# Substitutions in a minibinder against a Rhodococcus metallo-endopeptidase

A histidine on a helix marks this binding site, alongside strands bearing isoleucine, valine and tyrosine side chains, with acidic residues nearby. The target is an ImmA/IrrE family metallo-endopeptidase from Rhodococcus, possibly just one domain of it, and the binder has 76 residues. Nothing here is measured: structures and outcomes alike are computer predictions.

Target sequence: MNLYMAAAAAGLIVVEGDLPEHEPSRYYHSHRCIVLRSGMPRADVRTALGHELGHADHGHLCSYDDEQTAKQERQADEYAARLLITNETYAAAEKEHGSHVGAIAHQLEVLPRLVHVWRDLYQRKGPASLVPGRCNSLCNAVPNRRTS

Starting binder: QRLLTLKEVEEGLAALRNSGFLATVRERGDSFIIEVTDLDDPERSDEFWISKFLSPPQLAIAMEFIADYMKALRNR

Structure prediction before any mutation:
């Protein structure tokens, strides 16, 4: 999966630039631009970009409601987990490393947070909900609701 | 689908230069790396990676974004 191709197909511009250490990514709605902090490890880049693509796919807008913000963040992480982790790649990693989340995340080149999210999705919705058919809807993630 | 060419990106750098920035581009993998230096403050420079998968209209918006980003740094 080429995440930059997916972002462009969704009408998003991805730029790597200078951001503070505690801020891995930022979204500028006026330009439809995702900024990723430069110099991050590959797992951090993949996780941050997948998360921002999740916001774009769901049409999330800034909210002052803490409950809605938490829901939006969860949905973005769930989207990233489905995009970046497959039944096949997870099963291979688990076979190699057992239930060690850190080792699995390292092999999958994602942050451990996404492994936890993926496992939770698997338990709630089963393996069928994690099939790549969801990835096909990424091509339909035209972010017309993200204009100002 | 269609990839941006280096020539298209080089032509797009005019927007940065017209905004008061020195700009160069090099190609790396699936990205172009744009080095931007503020002519008003040469110590203020940064690199921006943009995707080869952008359309020409998206490239134009990316150049405008980079210019706006660099201008915002002047207030730091």
């Amino acid at each position: 999966m080429n995440l930059y191709m997916a972002a462009a197909a969704a009408g998003l511009i991805v730029v790597e630039g200078d951001l503070p250490e505690h801020e891995p990514s930022r979204y500028y709605h006026s330009h439809r631009c995702i900024v990723l902090r430069s110099g991050m490890p590959r797992a951090d880049v993949r996780t941050a970009l997948g998360h921002e693509l999740g916001h774009a796919d769901h049409g999330h807008l800034c909210s002052y409601d803490d409950e809605q913000t938490a829901k939006q963040e969860r949905q973005a992480d769930e989207y990233a987990a489905r995009l970046l982790i497959t039944n096949e790649t997870y099963a291979a990693a688990e076979k190699e490393h057992g239930s060690h989340v850190g080792a699995i995340a390292h092999q999958l080149e994602v942050l451990p947070r996404l492994v936890h999210v993926w496992r939770d999705l698997y338990q709630r919705k089963g393996p069928a909900s994690l099939v790549p058919g969801r990835c096909n809807s990424l091509c339909n993630a035209v972010p017309n609701r993200r204009t100002s | 689908q269609r990839l941006l060419t280096l020539k298209e990106v080089e032509e797009g750098l005019a927007a940065l230069r017209n905004s008061g920035f020195l700009a160069t581009v090099r190609e790396r993998g699936d990205s172009f790396i744009i080095e931007v230096t503020d002519l008003d403050d040469p110590e203020r420079s940064d690199e921006f990676w943009i995707s080869k998968f952008l359309s020409p209209p998206q490239l134009a918006i990316a150049m405008e974004f980079i210019a706006d980003y660099m201008k915002a740094l002047r207030n730091r």

That histidine is target H31. The binder meets the site with its third strand, the following loop and its second helix. Every substitution is in the binder, and each mutant is compared with the parent sequence, the best design up to that point.

## Q58R

Is Q58R expected to be affinity-enhancing or affinity-reducing?

Expected to be reducing. Binder Q58, on the second helix, hydrogen-bonds to the backbone of target A8 and rests against target I13. With arginine, no reliable bound structure emerges. A longer, charged side chain may fit poorly where the amide sits. The starting design remains the parent sequence.

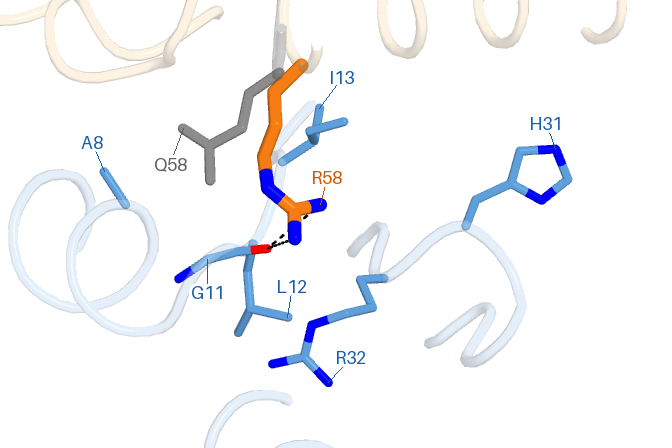
Q58R near target A8, I13 and H31, with the old side chain gray, the new one orange and target residues blue. Each close-up shows one of several predicted models, with close polar atoms joined by dashes; the text counts only contacts that most of the models share.

## I50G

I'd welcome your opinion on whether I50G pushes the predicted affinity up or down.

Down. Binder I50, on the third strand, only grazes target V14 and V15, yet the glycine mutant has no dependable placement. Such light contact hardly explains the result. Isoleucine favors strands while glycine makes them flexible, so the cost may lie in the binder's own shape. I50 stays.

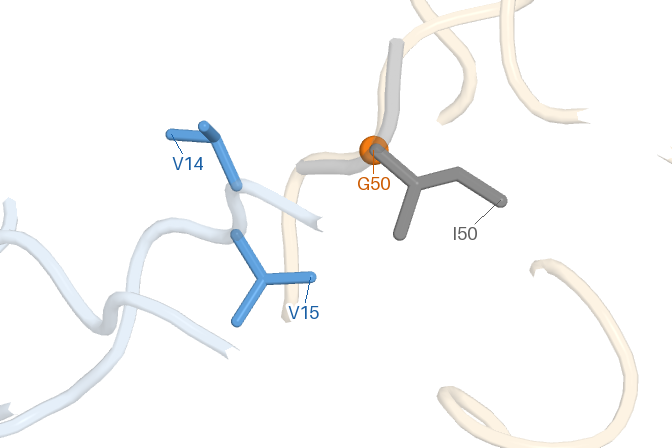
I50G beside target V14 and V15.

## F65L

Is this binder improved by F65L?

It appears not; predicted binding worsens. From the second helix, binder F65 lies against target V15, Y28, H31, C33 and V35. Leucine leaves the binding mode uncertain. It is hydrophobic too, but probably cannot cover this broad patch as a flat ring does, and the substitution is dropped.

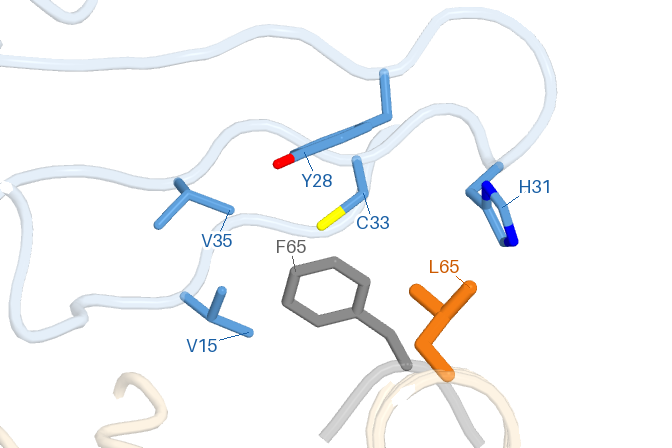
F65L among target V15, Y28, H31, C33 and V35.

## L54F

Can you tell me, please, whether predicted binding gets worse or better with L54F?

Worse, most likely. Binder L54 sits in the loop after the third strand and leans on target I13. The phenylalanine mutant cannot be placed with confidence, perhaps because a rigid ring does not fit the space that leucine fills. The parent sequence is unchanged.

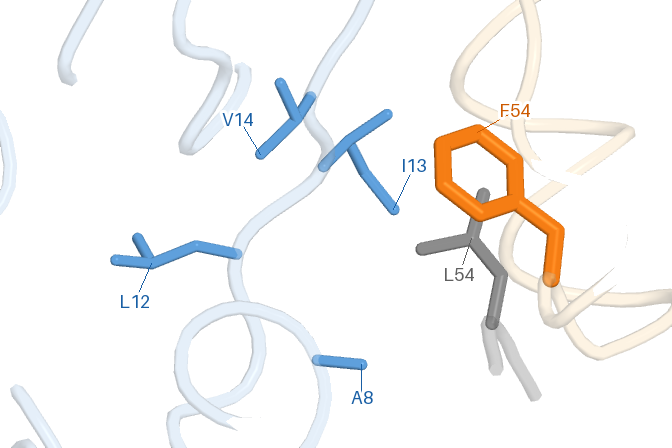
L54F near target A8, L12, I13 and V14.

## D46K

Is D46K expected to raise or lower affinity?

Expected to raise it. Binder D46, on the third strand, puts a negative charge close to target D18. Lysine instead lies against D18 and forms a salt bridge with it. Turning repulsion into attraction is the likely source of the gain, and this mutant becomes the parent sequence.

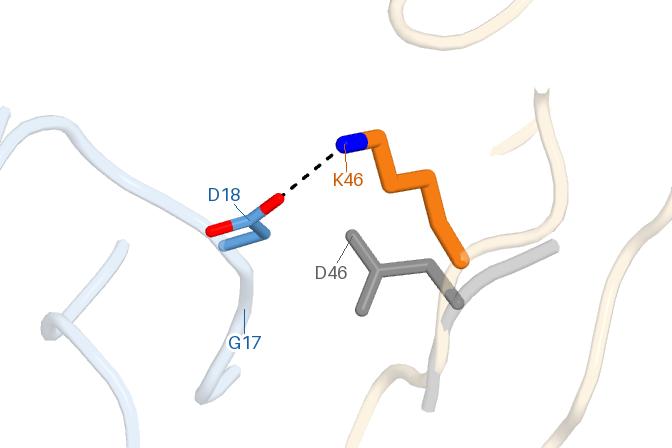
D46K beside target G17 and D18.

## W49R

In your opinion, does W49R push the predicted affinity up or down?

Up. Binder W49 pairs with target E16 through a backbone hydrogen bond, as neighboring strands do, and also rests on that residue. Arginine keeps both interactions and adds a salt bridge to E16. The gain could come from the new charge or from removing the bulky tryptophan. The parent sequence now carries D46K/W49R.

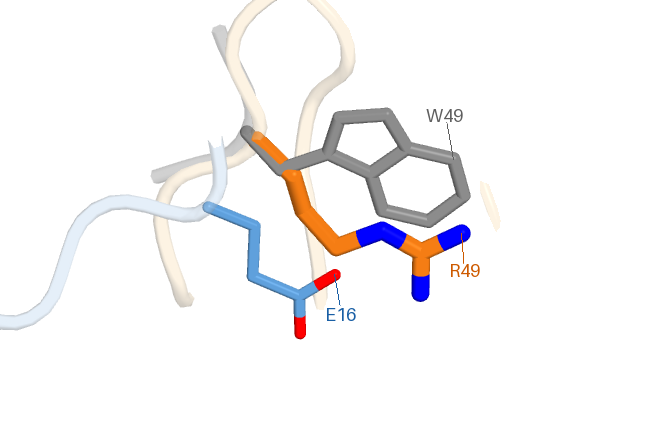
W49R next to target E16.

## Q58R with D46K/W49R in place

Is this newer binder improved by Q58R?

It appears not; predicted binding worsens sharply. This time the complex can be modelled: arginine lies against target G11 and I13, but the hydrogen bond from binder Q58 to the target A8 backbone is gone. Touching G11 seems a poor trade for that bond, so glutamine stays.

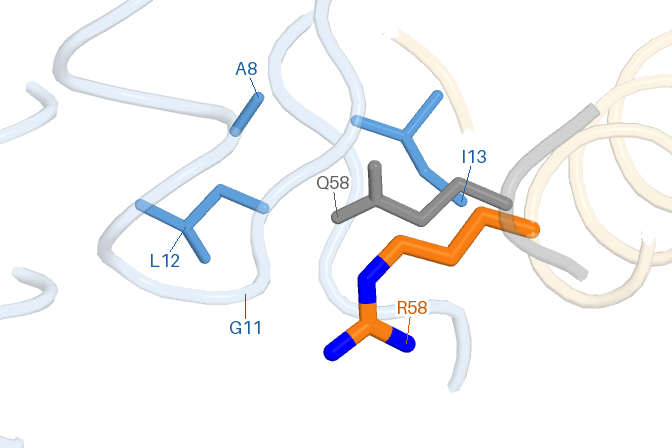
Q58R near target A8, G11, L12 and I13.

## I50V/L54F/Q58I

Can you tell me whether modelled binding gets worse or better with I50V/L54F/Q58I?

Much worse, most likely. In the parent sequence, strand residue I50 sits against target V15, loop residue L54 meets target I13, and helix residue Q58 reaches both I13 and the target A8 backbone. The mutant has no trustworthy bound arrangement. Isoleucine cannot make glutamine's side-chain hydrogen bond, and L54F is already unfavorable alone in the starting design, but the blame cannot be divided here. None of the three is kept.

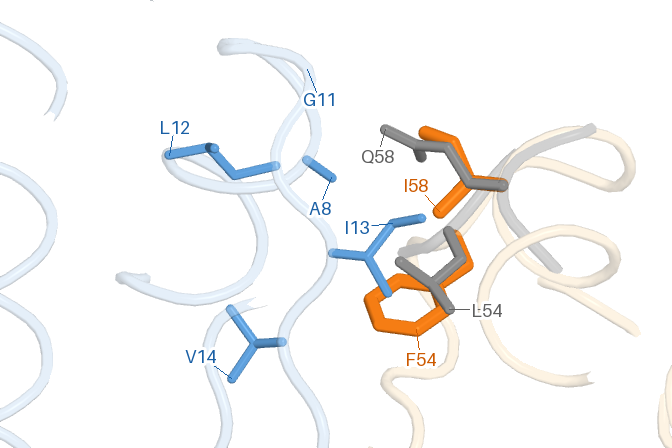
Q58I and L54F near target A8, I13 and V14, with the mutant laid onto the earlier design's pose.

## F48H

Is F48H expected to be affinity-enhancing or affinity-reducing?

Expected to be reducing. Binder F48, on the third strand, covers target V15, whereas histidine only brushes target V15, E16 and G17. A smaller, more polar ring is presumably a poorer partner for valine's methyl groups. The parent sequence keeps F48.

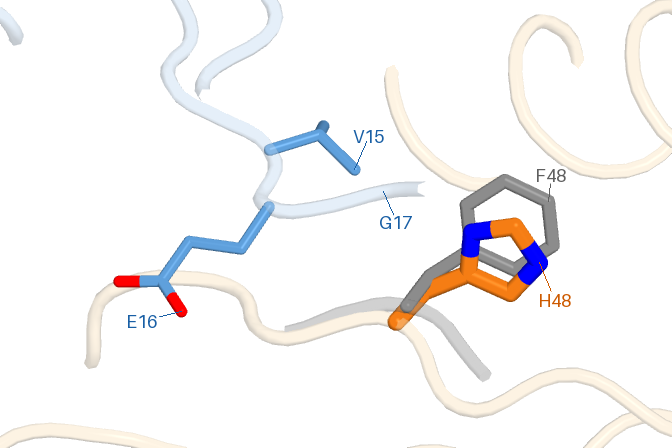
F48H beside target V15, E16 and G17.

## R49V

Would you say R49V pushes the predicted affinity up or down?

Neither direction, it seems. Valine gives up the salt bridge between binder R49 and target E16, while preserving the backbone hydrogen bond and close contact with E16. The charge pair therefore looks dispensable, or valine's preference for strands may offset its loss. With no clear gain, arginine stays.

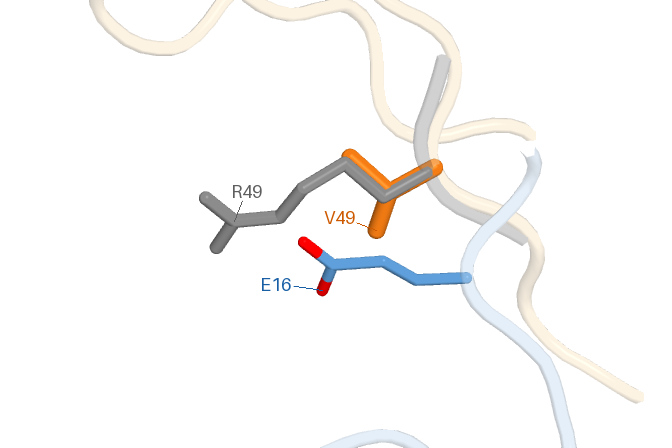
R49V next to target E16.

## F48S

Is this binder improved by F48S?

It appears not; predicted binding worsens greatly. Where binder F48 presses on target V15, serine hardly reaches target V15 or E16. Being polar and much smaller than histidine, it probably leaves still more of the valine uncovered. The mutant is set aside.

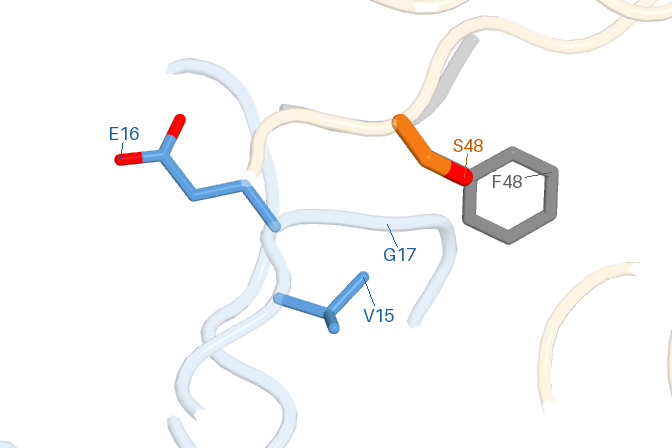
F48S beside target V15, E16 and G17.

## F48L

Can you tell me, please, whether predicted binding gets worse or better with F48L?

Most likely neither. Leucine sits against target V15 as phenylalanine does, and binder F65 also picks up a contact with V15 that it lacks in the current parent sequence. Together with the histidine and serine mutants, this suggests that position 48 needs hydrophobic bulk but not necessarily a ring. F48 is retained.

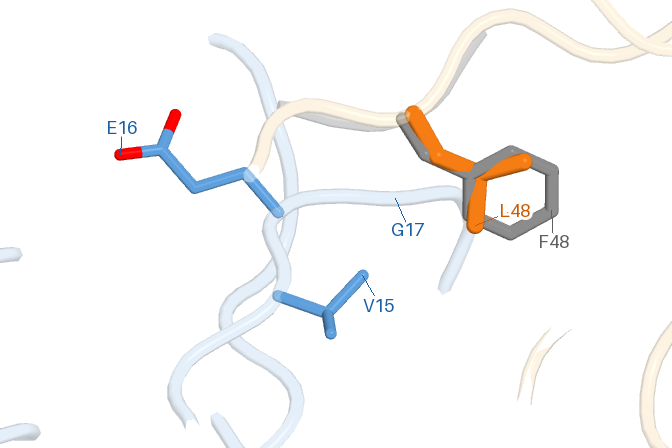
F48L beside target V15, E16 and G17.

## I61F

Is I61F expected to strengthen or weaken binding?

Expected to weaken it greatly. Binder I61, on the second helix, nestles against both target I13 and H31. Phenylalanine still meets I13 but loses H31. The larger ring probably cannot settle into the same space, and the parent sequence keeps isoleucine.

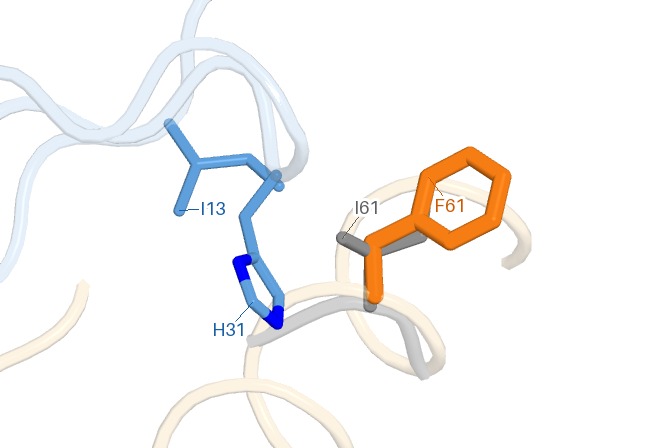
I61F with target I13 and H31.

## L54S

I'd welcome your opinion on whether L54S moves the predicted affinity up or down.

Down, and a long way. Serine replaces the binder loop leucine that leans on target I13, and no convincing complex results. A small hydroxyl side chain offers little to a nonpolar isoleucine. Since phenylalanine also fares poorly, this position seems to need the right size as well as hydrophobic character. L54 stays.

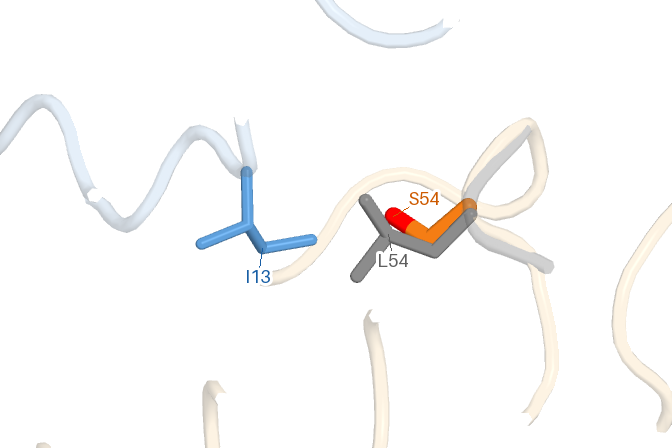
L54S next to target I13.

## S19A/I66L/Y69Q

Is this binder improved by S19A/I66L/Y69Q?

It appears so; predicted binding is better. Binder position 19, on the first helix, has no lasting target contact as either serine or alanine. On the second helix, I66 likewise has none, while L66 just grazes target V15. Binder Y69 hydrogen-bonds to the target D18 backbone; Q69 gives that up and lightly touches target Y28.

These contacts do not explain the gain. Alanine and leucine favor helices more than the residues they replace, which might steady the binder, but no single substitution can be credited. All three join the parent sequence.

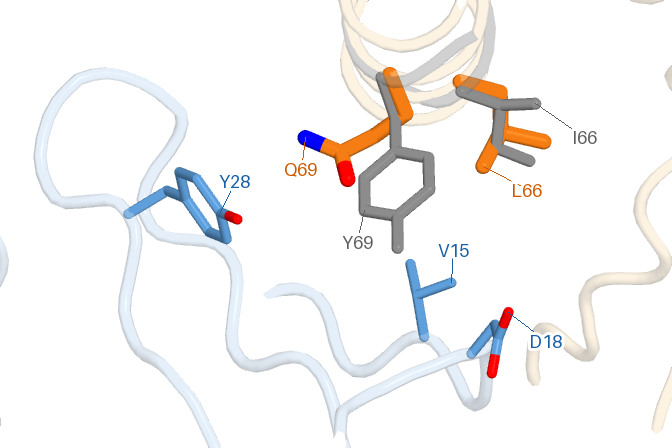
Y69Q and I66L near target V15, D18 and Y28.

## Q58N

Does modelled binding get worse or better with Q58N?

Worse, most likely. Asparagine keeps the contact with target I13 but loses the hydrogen bond to the target A8 backbone. Elsewhere, binder Q1 loses touch with target M5. Asparagine has the same amide as glutamine on a side chain one carbon shorter, so reach seems to matter. The parent sequence keeps Q58.

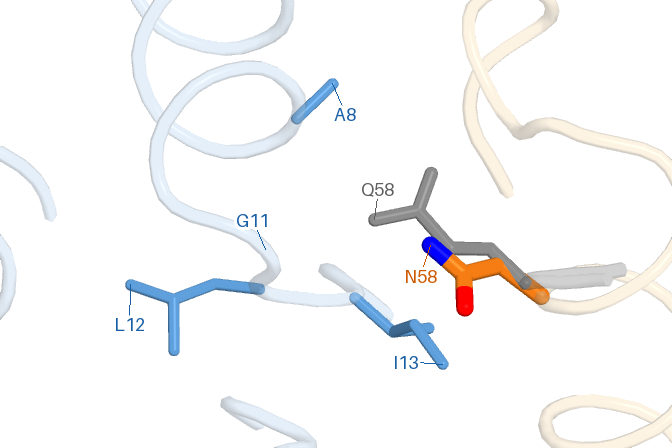
Q58N near target A8, G11, L12 and I13.

## I61V

Is I61V expected to be affinity-enhancing or affinity-reducing?

Expected to be neither. Valine is one carbon smaller than the binder's isoleucine and still meets both target I13 and H31. This spot apparently tolerates a little trimming far better than the bulk of phenylalanine. The substitution brings no clear advantage and is not carried forward.

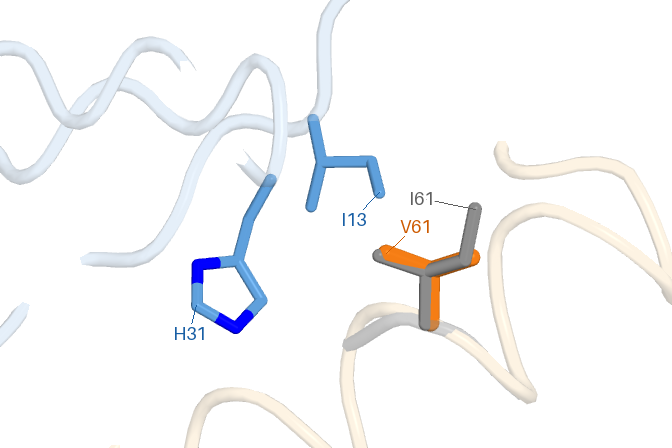
I61V with target I13 and H31.

## F65Y

What is your opinion: does F65Y push the predicted affinity up or down?

Far down. In this parent sequence, binder F65 lies against target Y28, H31, C33 and V35. Tyrosine adds only a hydroxyl, yet no reliable bound structure is found. That group may crowd the patch or be buried without a hydrogen-bond partner. Phenylalanine stays.

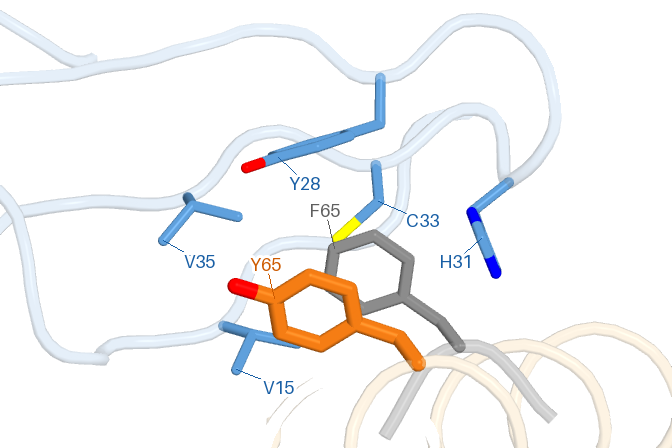
F65Y among target V15, Y28, H31, C33 and V35.

## The final design

The best design overall carries S19A/D46K/W49R/I66L/Y69Q. It is predicted to bind far better than the starting design, and its interface is modelled with confidence.

Final binder: QRLLTLKEVEEGLAALRNAGFLATVRERGDSFIIEVTDLDDPERSKEFRISKFLSPPQLAIAMEFLADQMKALRNR

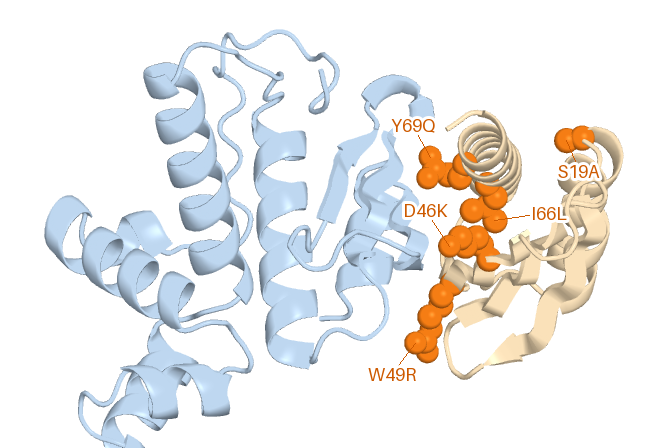
The whole final complex, with the target pale blue, the binder pale orange and the side chains that differ from the start as orange spheres.

## What does this target want from a binder?

The predictions favor closely fitted hydrophobic side chains at the center. That means phenylalanine at binder position 65 for target Y28, H31, C33 and V35, and isoleucine or valine at 61 for target I13 and H31. It also means leucine at 54 for target I13, and phenylalanine or leucine at 48 for target V15.

Among polar residues, they favor glutamine at binder position 58, which reaches the target A8 backbone, and lysine over aspartate at 46, facing target D18. Binder position 49 pairs its backbone with target E16, and arginine and valine serve about equally there.

The final model also has binder Q1, S51 and F53 against target residues among N2, Y4 and M5, and binder D68 hydrogen-bonded to target H31. These positions are never varied, so their importance is untested.

The predictions argue against a negative charge beside target D18. In the binder, they disfavor glycine at 50, serine or histidine at 48, serine at 54, phenylalanine at 54 or 61, arginine or asparagine at 58, and leucine or tyrosine at 65.